Client: My target is a TonB C-terminal domain-containing protein from Comamonadaceae, and my binder is an antibody Fv.

Target: MEVTQGQTQYIREPRVTYPAMSKRLGEAGVVIVAVYFNNAGIPKRAEIFKSSGYDRLDQAARDAALSSQVTPFRQPGANEATVYLLKAPFNFTLTQ

Starting design: VH: EVQLQQSGTVLARPGASVKMSCEASGYTFTNAVIHWVKQRPGQGLEWIGAIYLDNGITSYIQKFKGKAKLTAVTSTTSVYMELSSLTNEDSAVYYCTLQKGRNYLAYWGQGTLVTVSA VL: EIVLTQSPVTLSVTPGDSVSLSCRASRDIYGMLHWFQQTSHESPRLLIKYVQNLESGIPSRFSGSGSGTDFTLSINSVETEDFGMYFCQQQLDAPFTFGGGTKLEIK

Predicted structure:
């Protein structure tokens, strides 16, 4: 089941770390991560839905997504095997 | 308790510069970001820019590049905005606001009124 | 730059009425939409984060909904302290723009 950001509430926010080498090289952009939660709100898998164009940033976003936890899902017609997909954005913005 | 205390009202003449402050307290500043917002009398909110407190990196909307300059002093948790070449269009209330986490502006300063008149 | 268009510009109501305020983004913002209230010469106050998540201390008569590019702030049974300006903001990508605002005023 696909859910929106507004249908989620974080128990634990993603921990985003801007990679030091990316800061040095001026790498920036928005990563959209497809995060797959179980019914208890625990992330089990994360994949890049939309790349920033930089592998370092994409990996940082994926790791951040996997560090999160949301409140348990209560969707009609779902069972304990239902997987919930969130397309979560991660902004790595630098300007000079 | 998080508080953002801004400096007081500024009366300035056209062509001058003003430097205003925003001091944060009660917050752990790992990866903290301070945003600045302009509001002219009777108008809406206009995003100016932001500064990352851990390294001083700044981001501005194009309109304010060269007009506004954001700086930070991490030892005192103070952020400054300098506005240069003031005109009547710069007369406004300027807010600082603290980004909580990665994505929302939870804490706001009380605003600094800047009045530019000949 | 992501443009947020709020409607209506002004909404005149009587206390006790229920209302909805619209915010439309120029592109998908992946739920990075927040709502702010500004009453009477005060600083803006965060009402709702992530489309529908009420900030701590905000009364339950406020709610948010929407997805993609279309978002709504609803106030169930407007109270006198609710009159003022309401702004949406996106925080997907810099510049982190605000909508033009909706004025909620007493009829």
């Amino acid at each position: 089941m696909e859910v929106t950001q507004g249908q989620t509430q974080y128990i634990r926010e993603p921990r985003v770390t801007y990679p030091a080498m990316s800061k040095r090289l001026g790498e920036a952009g928005v990563v959209i991560v497809a995060v797959y939660f179980n019914n208890a709100g625990i992330p089990k898998r994360a994949e890049i839905f939309k790349s920033s164009g930089y592998d370092r940033l994409d990996q940082a976003a994926r790791d951040a997504a996997l560090s999160s936890q949301v409140t348990p899902f209560r969707q009609p017609g779902a069972n304990e095997a239902t997987v919930y997909l969130l397309k979560a954005p991660f902004n790595f913005t630098l300007t000079q | 308790e998080v508080q953002l205390q801004q400096s007081g009202t500024v009366l300035a003449r056209p062509g001058a510069s003003v430097k205003m402050s925003c001091e944060a307290s009660g917050y752990t500043f790992t990866n903290a970001v301070i945003h600045w917002v302009k509001q002219r009398p009777g108008q809406g909110l206009e995003w100016i820019g932001a500064i990352y407190l851990d390294n001083g990196i700044t981001s501005y909307i194009q309109k304010f590049k060269g007009k506004a300059k954001l700086t930070a002093v991490t030892s005192t948790t103070s952020v400054y905005m300098e506005l240069s070449s003031l005109t009547n269009e710069d007369s406004a209330v300027y807010y600082c606001t603290l980004q909580k986490g990665r994505n929302y502006l939870a804490y706001w300063g009380q605003g600094t009124l800047v009045t530019v008149s000949a | 730059e992501i443009v947020l268009t709020q409607s209506p510009v002004t909404l005149s109501v009587t206390p006790g009425d229920s209302v909805s305020l619209s915010c439309r983004a120029s592109r998908d913002i992946y739920g990075m939409l927040h709502w702010f209230q500004q009453t009477s010469h005060e600083s803006p106050r965060l009402l709702i984060k992530y489309v529908q998540n009420l900030e701590s201390g905000i009364p339950s008569r406020f709610s948010g909904s929407g997805s993609g590019t279309d978002f709504t702030l609803s106030i169930n049974s407007v109270e006198t302290e609710d009159f003022g300006m309401y702004f949406c903001q996106q925080q997907l990508d810099a510049p982190f723009t605000f909508g033009g605002g909706t004025k909620l005023e007493i009829k």

How does the design sit?

Consultant: The structures and binding effects here are all computed, not measured. Numbering runs sequentially along each chain.

Heavy R102 hydrogen-bonds to the backbone of target P89 and rests against F90, while heavy I57 meets target L94. Light Y30, M32 and L92 gather around target P89, with Y30 also reaching I32. Light D93 lies against target V30, and both it and the light L92 backbone hydrogen-bond to target N91. Light Y50 and Q52 touch target Q5 and G6, respectively.

Client: The first step is heavy T58L with heavy R102D. T58 grazes target T95 and Q96, and R102 holds P89 and F90. How does binding change?

Consultant: It is predicted to erode sharply, so the starting design remains the current lead. No reliable pose emerges. A short, acidic aspartate probably cannot replace arginine's reach, though T58L may share the blame.

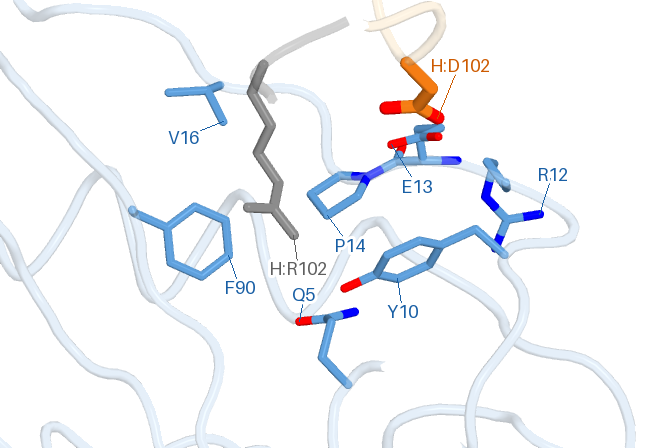
Heavy R102D is overlaid on the earlier pose near target Y10, P14 and F90, with the old side chain gray, the new one orange and target residues blue. Here and below, any dashes link polar atoms that lie close in one sampled model; the text counts only contacts that most of the models share.

Client: Light Q91 has no stable target contact, and light A94 brushes target N91 and T93. Should I expect light Q91M with A94S to boost binding?

Consultant: Yes, a boost is predicted, and both edits enter the current lead. M91 still has no stable contact and S94 only brushes target N91, so the contacts don't explain the gain.

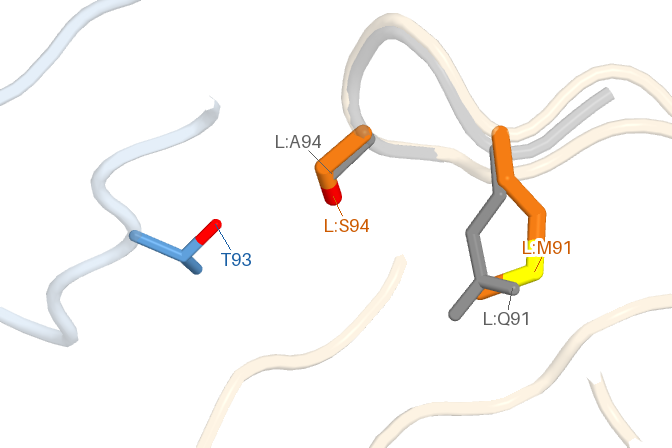
Light A94S and Q91M are shown with target T93.

Client: Suppose light G31N and Y50S are present. G31 has no regular partner, while Y50 leans on target Q5. Is this a poorer binder?

Consultant: Yes, a much poorer one by prediction, with no dependable pose, so both are dropped. Serine may leave a gap where the ring sits, or asparagine may crowd a position suited to glycine.

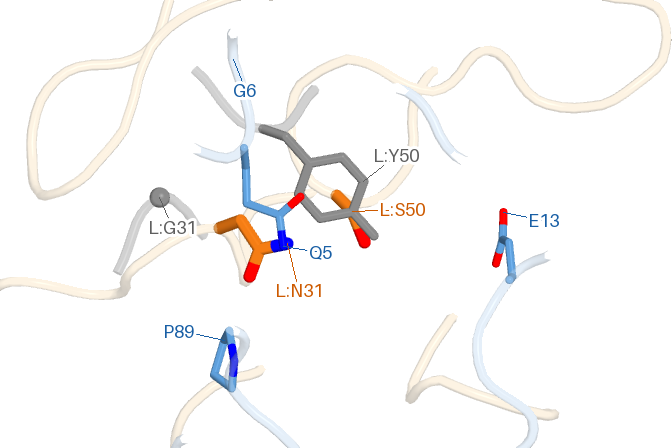
Light G31N and Y50S appear with target Q5, G6, E13 and P89.

Client: Is heavy N55Y with light Y50M a gain or a loss? N55 just reaches target K23, and Y50 meets Q5.

Consultant: A large predicted loss, and the current lead stays. The pose is uncertain. Flexible methionine may be a poor substitute for a flat ring, but the added bulk at heavy 55 could also matter.

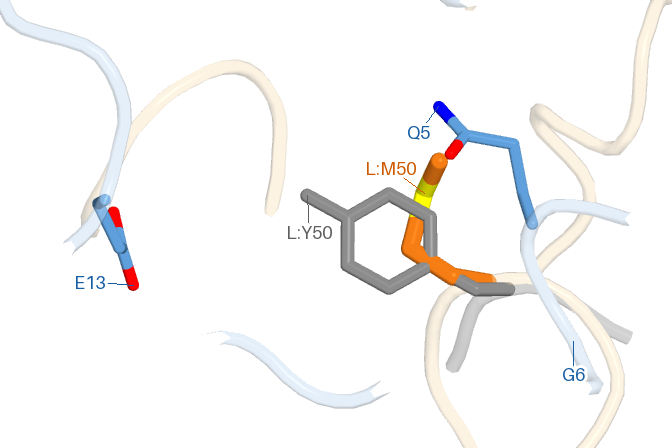
Light Y50M is shown with target Q5, G6 and E13.

Client: In the current lead, heavy R102 hydrogen-bonds to target Q5, Y10 and the P89 backbone, and touches P14 and F90. Light Q52 rests on target G6 and bonds to its backbone. What do heavy R102F and light Q52S do?

Consultant: They boost predicted binding and are carried forward. F102 nestles against target Y10, P14, V16 and F90, and its backbone hydrogen-bonds to E13. S52 keeps the G6 contacts and adds bonds to target Q9 and the T8 backbone. Heavy Y104 now engages target E13, and light Y50 reaches Y10. The ring plausibly suits that largely nonpolar patch while small serine lets the target loop approach, but their contributions can't be separated.

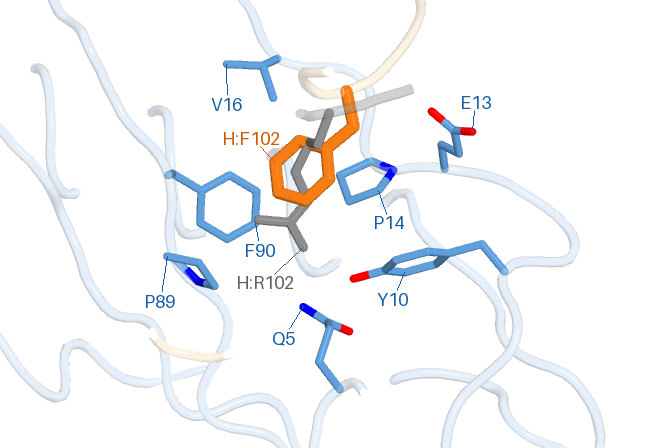
Heavy R102F is shown among target Y10, P14, V16 and F90.

Client: Light S52 now holds target G6, T8 and Q9, and light D93 lies against V30. Should I expect a boost from light S52D with D93S?

Consultant: No, expect a steep decline, so neither is kept. There is no trustworthy pose. Unlike serine, aspartate's side chain cannot donate a hydrogen bond to a backbone carbonyl, which may be part of the trouble.

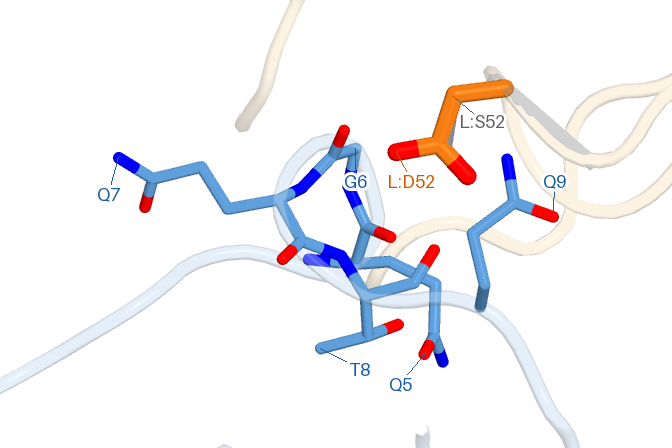
Light S52D is overlaid on the earlier pose beside target Q5 through Q9.

Client: Suppose light S52D comes with heavy F102D instead. S52 holds that same loop, and F102 covers target Y10, P14, V16 and F90. Is the binder poorer?

Consultant: Yes, it is predicted to be far poorer, and the current lead stands. No pose is convincing. Charge against a nonpolar patch is probably costly, although S52D might account for the loss itself.

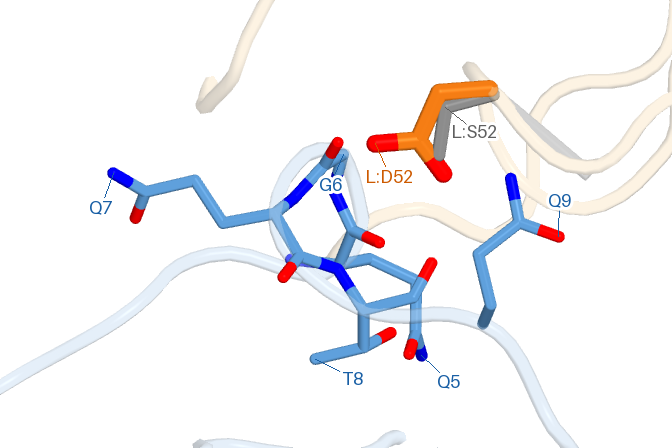
Light S52D is placed on the earlier pose near target G6, T8 and Q9.

Client: Heavy D54 forms a salt bridge with target K23, which heavy N55 skims. Is heavy D54N with N55L a gain or a loss?

Consultant: Seemingly a large loss in modelled binding, so both are dropped. L55 meets target Y18 and K23, but N54 holds nothing consistently. Heavy Y104 also loses target E13, and light S52 its bond to T8. The new packing apparently cannot repay the lost charge pair and hydrogen bonds.

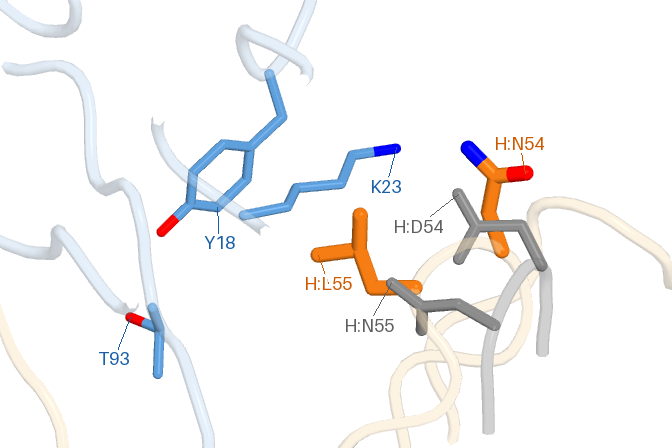
Heavy N55L and D54N appear with target Y18, K23 and T93, with the old binder overlaid on the new pose.

Client: Heavy N103 grazes target N91, and light F96 sits against N91 and T93. How do heavy N103G and light F96L change binding?

Consultant: They erode it in the prediction, leaving the current lead unchanged. Neither new residue keeps a stable contact, and heavy F102 loses its backbone bond to target E13. The smaller residues probably fall short of the target.

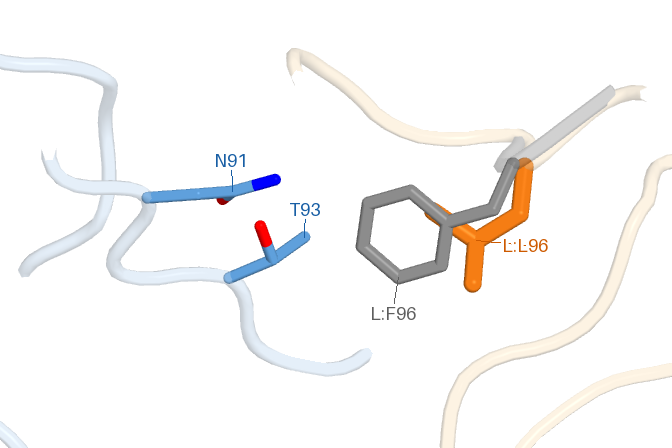
Light F96L is shown with target N91 and T93.

Client: Should I expect a boost from heavy Y104H with light Y50D? Y104 touches and hydrogen-bonds to target E13, while Y50 lies against Q5 and Y10.

Consultant: No, expect a large decline, and neither is retained. Without a reliable pose, I can only infer that histidine lacks tyrosine's reach, or that aspartate sacrifices packing and repels target E13.

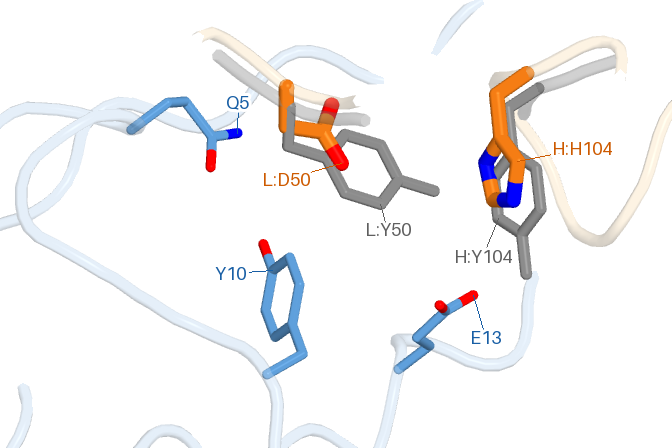
Light Y50D and heavy Y104H appear with target Q5, Y10 and E13.

Client: Suppose the step is light Y30M with N53S. Y30 covers target I32 and P89, while N53 touches Q9 and bonds to the T8 and Y10 backbones. Is the binder poorer?

Consultant: Yes, much poorer as modelled, so both are set aside. M30 keeps those partners and adds target K87, but S53 only skims its loop, and light L92 and D93 lose target V30. The missing backbone bonds are a plausible cause.

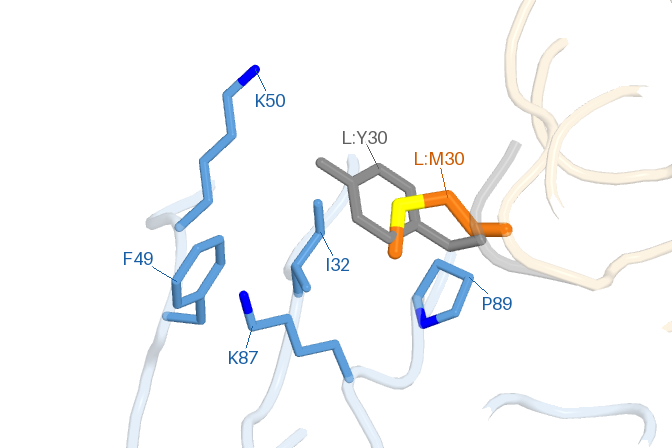
Light Y30M is shown near target I32, K87 and P89.

Client: Is heavy D54Q with light Y50T a gain or a loss? D54 pairs with target K23, and Y50 meets Q5 and Y10.

Consultant: A large computed loss, so the current lead holds. Q54 has no lasting contact, and T50 merely brushes target Q5. Heavy F102 loses target P14, and light N53 its bond to T8. Removing both charge and ring likely loosens separate parts of the interface.

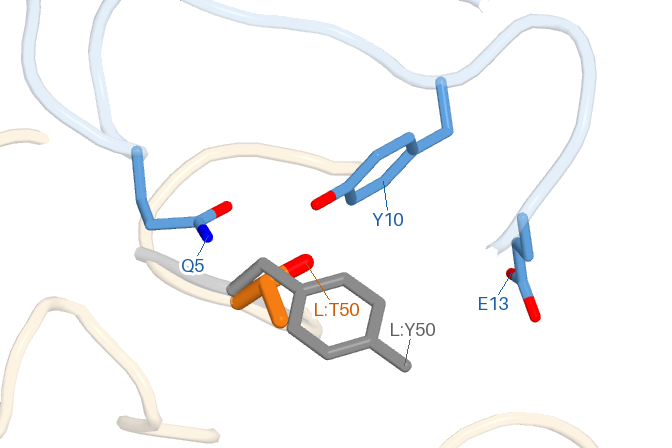
Light Y50T appears with target Q5, Y10 and E13.

Client: What do heavy N55Y and light Y30I do to binding? N55 grazes target K23, and Y30 covers I32 and P89.

Consultant: They are predicted to erode it severely and aren't kept. No clear pose emerges. Tyrosine may be too bulky at heavy 55, or branched isoleucine may fit poorly in place of the light-chain ring.

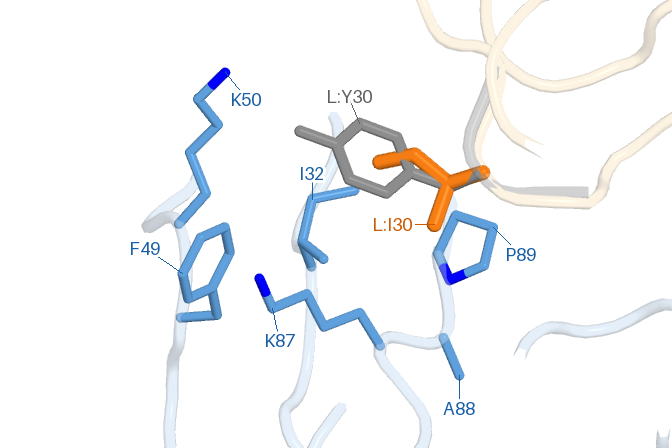
Light Y30I is overlaid on the earlier pose near target I32, F49 and P89.

Client: Should I expect heavy F102L with light S52D to help? F102 occupies the patch around target P14 and F90, and S52 holds G6, T8 and Q9.

Consultant: No, expect a sharp decline, with an unresolved pose and no change of lead. Every variant carrying S52D fares badly, so this doesn't establish that leucine itself is unsuitable.

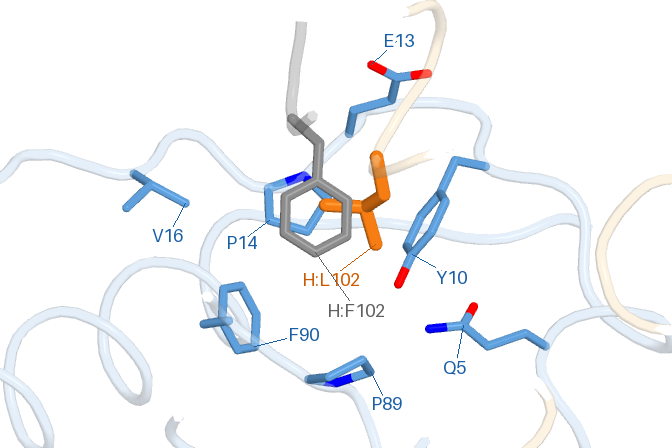
Heavy F102L is shown among target Y10, P14, V16 and F90.

Client: Suppose heavy N55D and light D93E are present. N55 skims target K23, and D93 rests on V30. Is the binder poorer?

Consultant: No, it is predicted to be better and becomes the current lead. D55 joins heavy D54 in salt-bridging target K23, while E93 only brushes V30 and T93. Heavy W47 and A50 now meet target L94, as heavy I57 shifts from L94 to T95. The added charge pairing is a likely reason, though neither edit is tried alone.

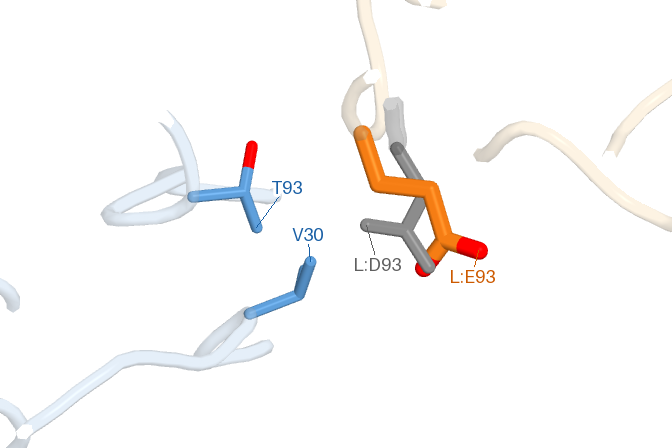
Light D93E appears with target V30 and T93.

Client: Neither heavy L53 nor light E55 contacts the target consistently. Is heavy L53F with light E55M a gain or a loss?

Consultant: A predicted loss, so neither is adopted. The new residues find no stable partners either. Light K49 gains a salt bridge with target E13, but heavy D54 loses K23, and heavy W47 and A50 lose L94. The effect seems indirect.

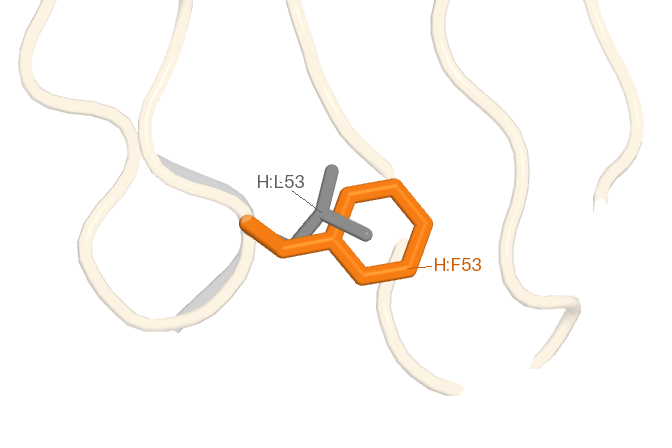
Heavy L53F is shown with no target residue close enough to draw.

Client: Heavy Y52 lies against target K23 and L94. Light N53 touches target Q9 and bonds to the T8 and Y10 backbones. How do heavy Y52D and light N53Q change binding?

Consultant: They erode predicted binding and are dropped. D52 salt-bridges target K23, but heavy D54 stops doing so. Heavy W47 and A50 lose target L94, though heavy I57 regains it. Q53 keeps the Q9 and Y10 contacts but not the T8 bond. The new acid apparently just trades salt bridges, while glutamine may be too long for the loop.

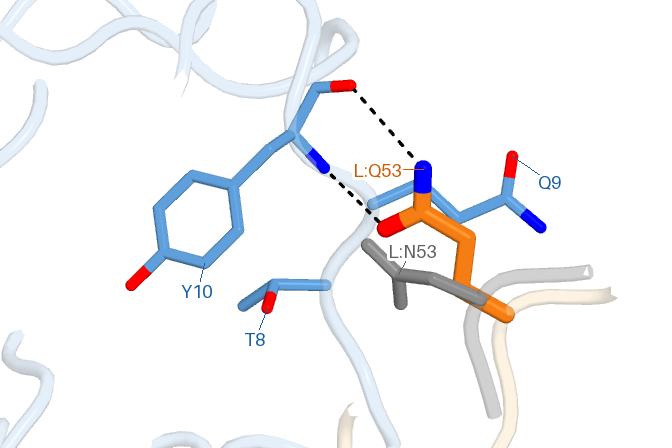
Light N53Q appears with target T8, Q9 and Y10.

Client: Where does that leave the design?

Consultant: The best overall carries heavy N55D and R102F with light Q52S, Q91M, D93E and A94S. It is predicted to bind far better than the start, with a confidently modelled interface.

Final design: VH: EVQLQQSGTVLARPGASVKMSCEASGYTFTNAVIHWVKQRPGQGLEWIGAIYLDDGITSYIQKFKGKAKLTAVTSTTSVYMELSSLTNEDSAVYYCTLQKGFNYLAYWGQGTLVTVSA VL: EIVLTQSPVTLSVTPGDSVSLSCRASRDIYGMLHWFQQTSHESPRLLIKYVSNLESGIPSRFSGSGSGTDFTLSINSVETEDFGMYFCQQMLESPFTFGGGTKLEIK

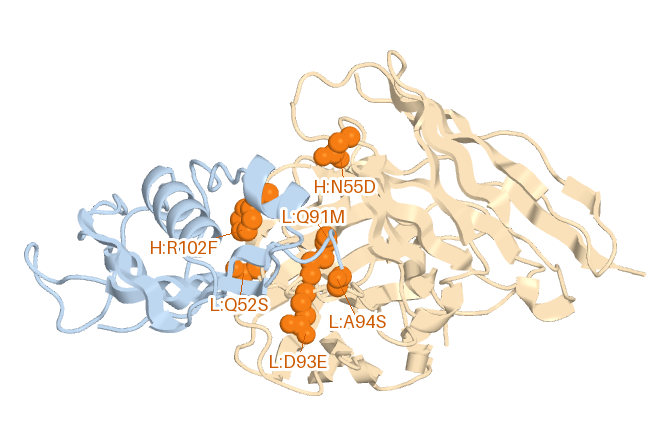
The final complex shows the target in pale blue, the binder in pale orange and side chains that differ from the start as orange spheres.

Client: What does this target want from a binder?

Consultant: The predictions favor phenylalanine at heavy 102 against target Y10, P14, V16 and F90, with tyrosines at heavy 104 and light 50 engaging target E13. They favor compact, neutral hydrogen-bonding residues, light S52 and N53, along the target backbone from G6 to Y10, and aspartates at heavy 54 and 55 beside target K23.

Nonpolar and aromatic packing supplies much of the rest. Light Y30, M32 and L92 surround target P89, while heavy W47, A50 and Y52 and light F96 meet target L94. Nearby, light S94 hydrogen-bonds to target T93.

The predictions disfavor aspartate at heavy 102 or light 52, replacing light Y50 or N53, neutralizing heavy D54, and bulky residues at heavy 55. Because the edits all come in pairs, these preferences are inferences, firmest where a pattern recurs with different partner edits.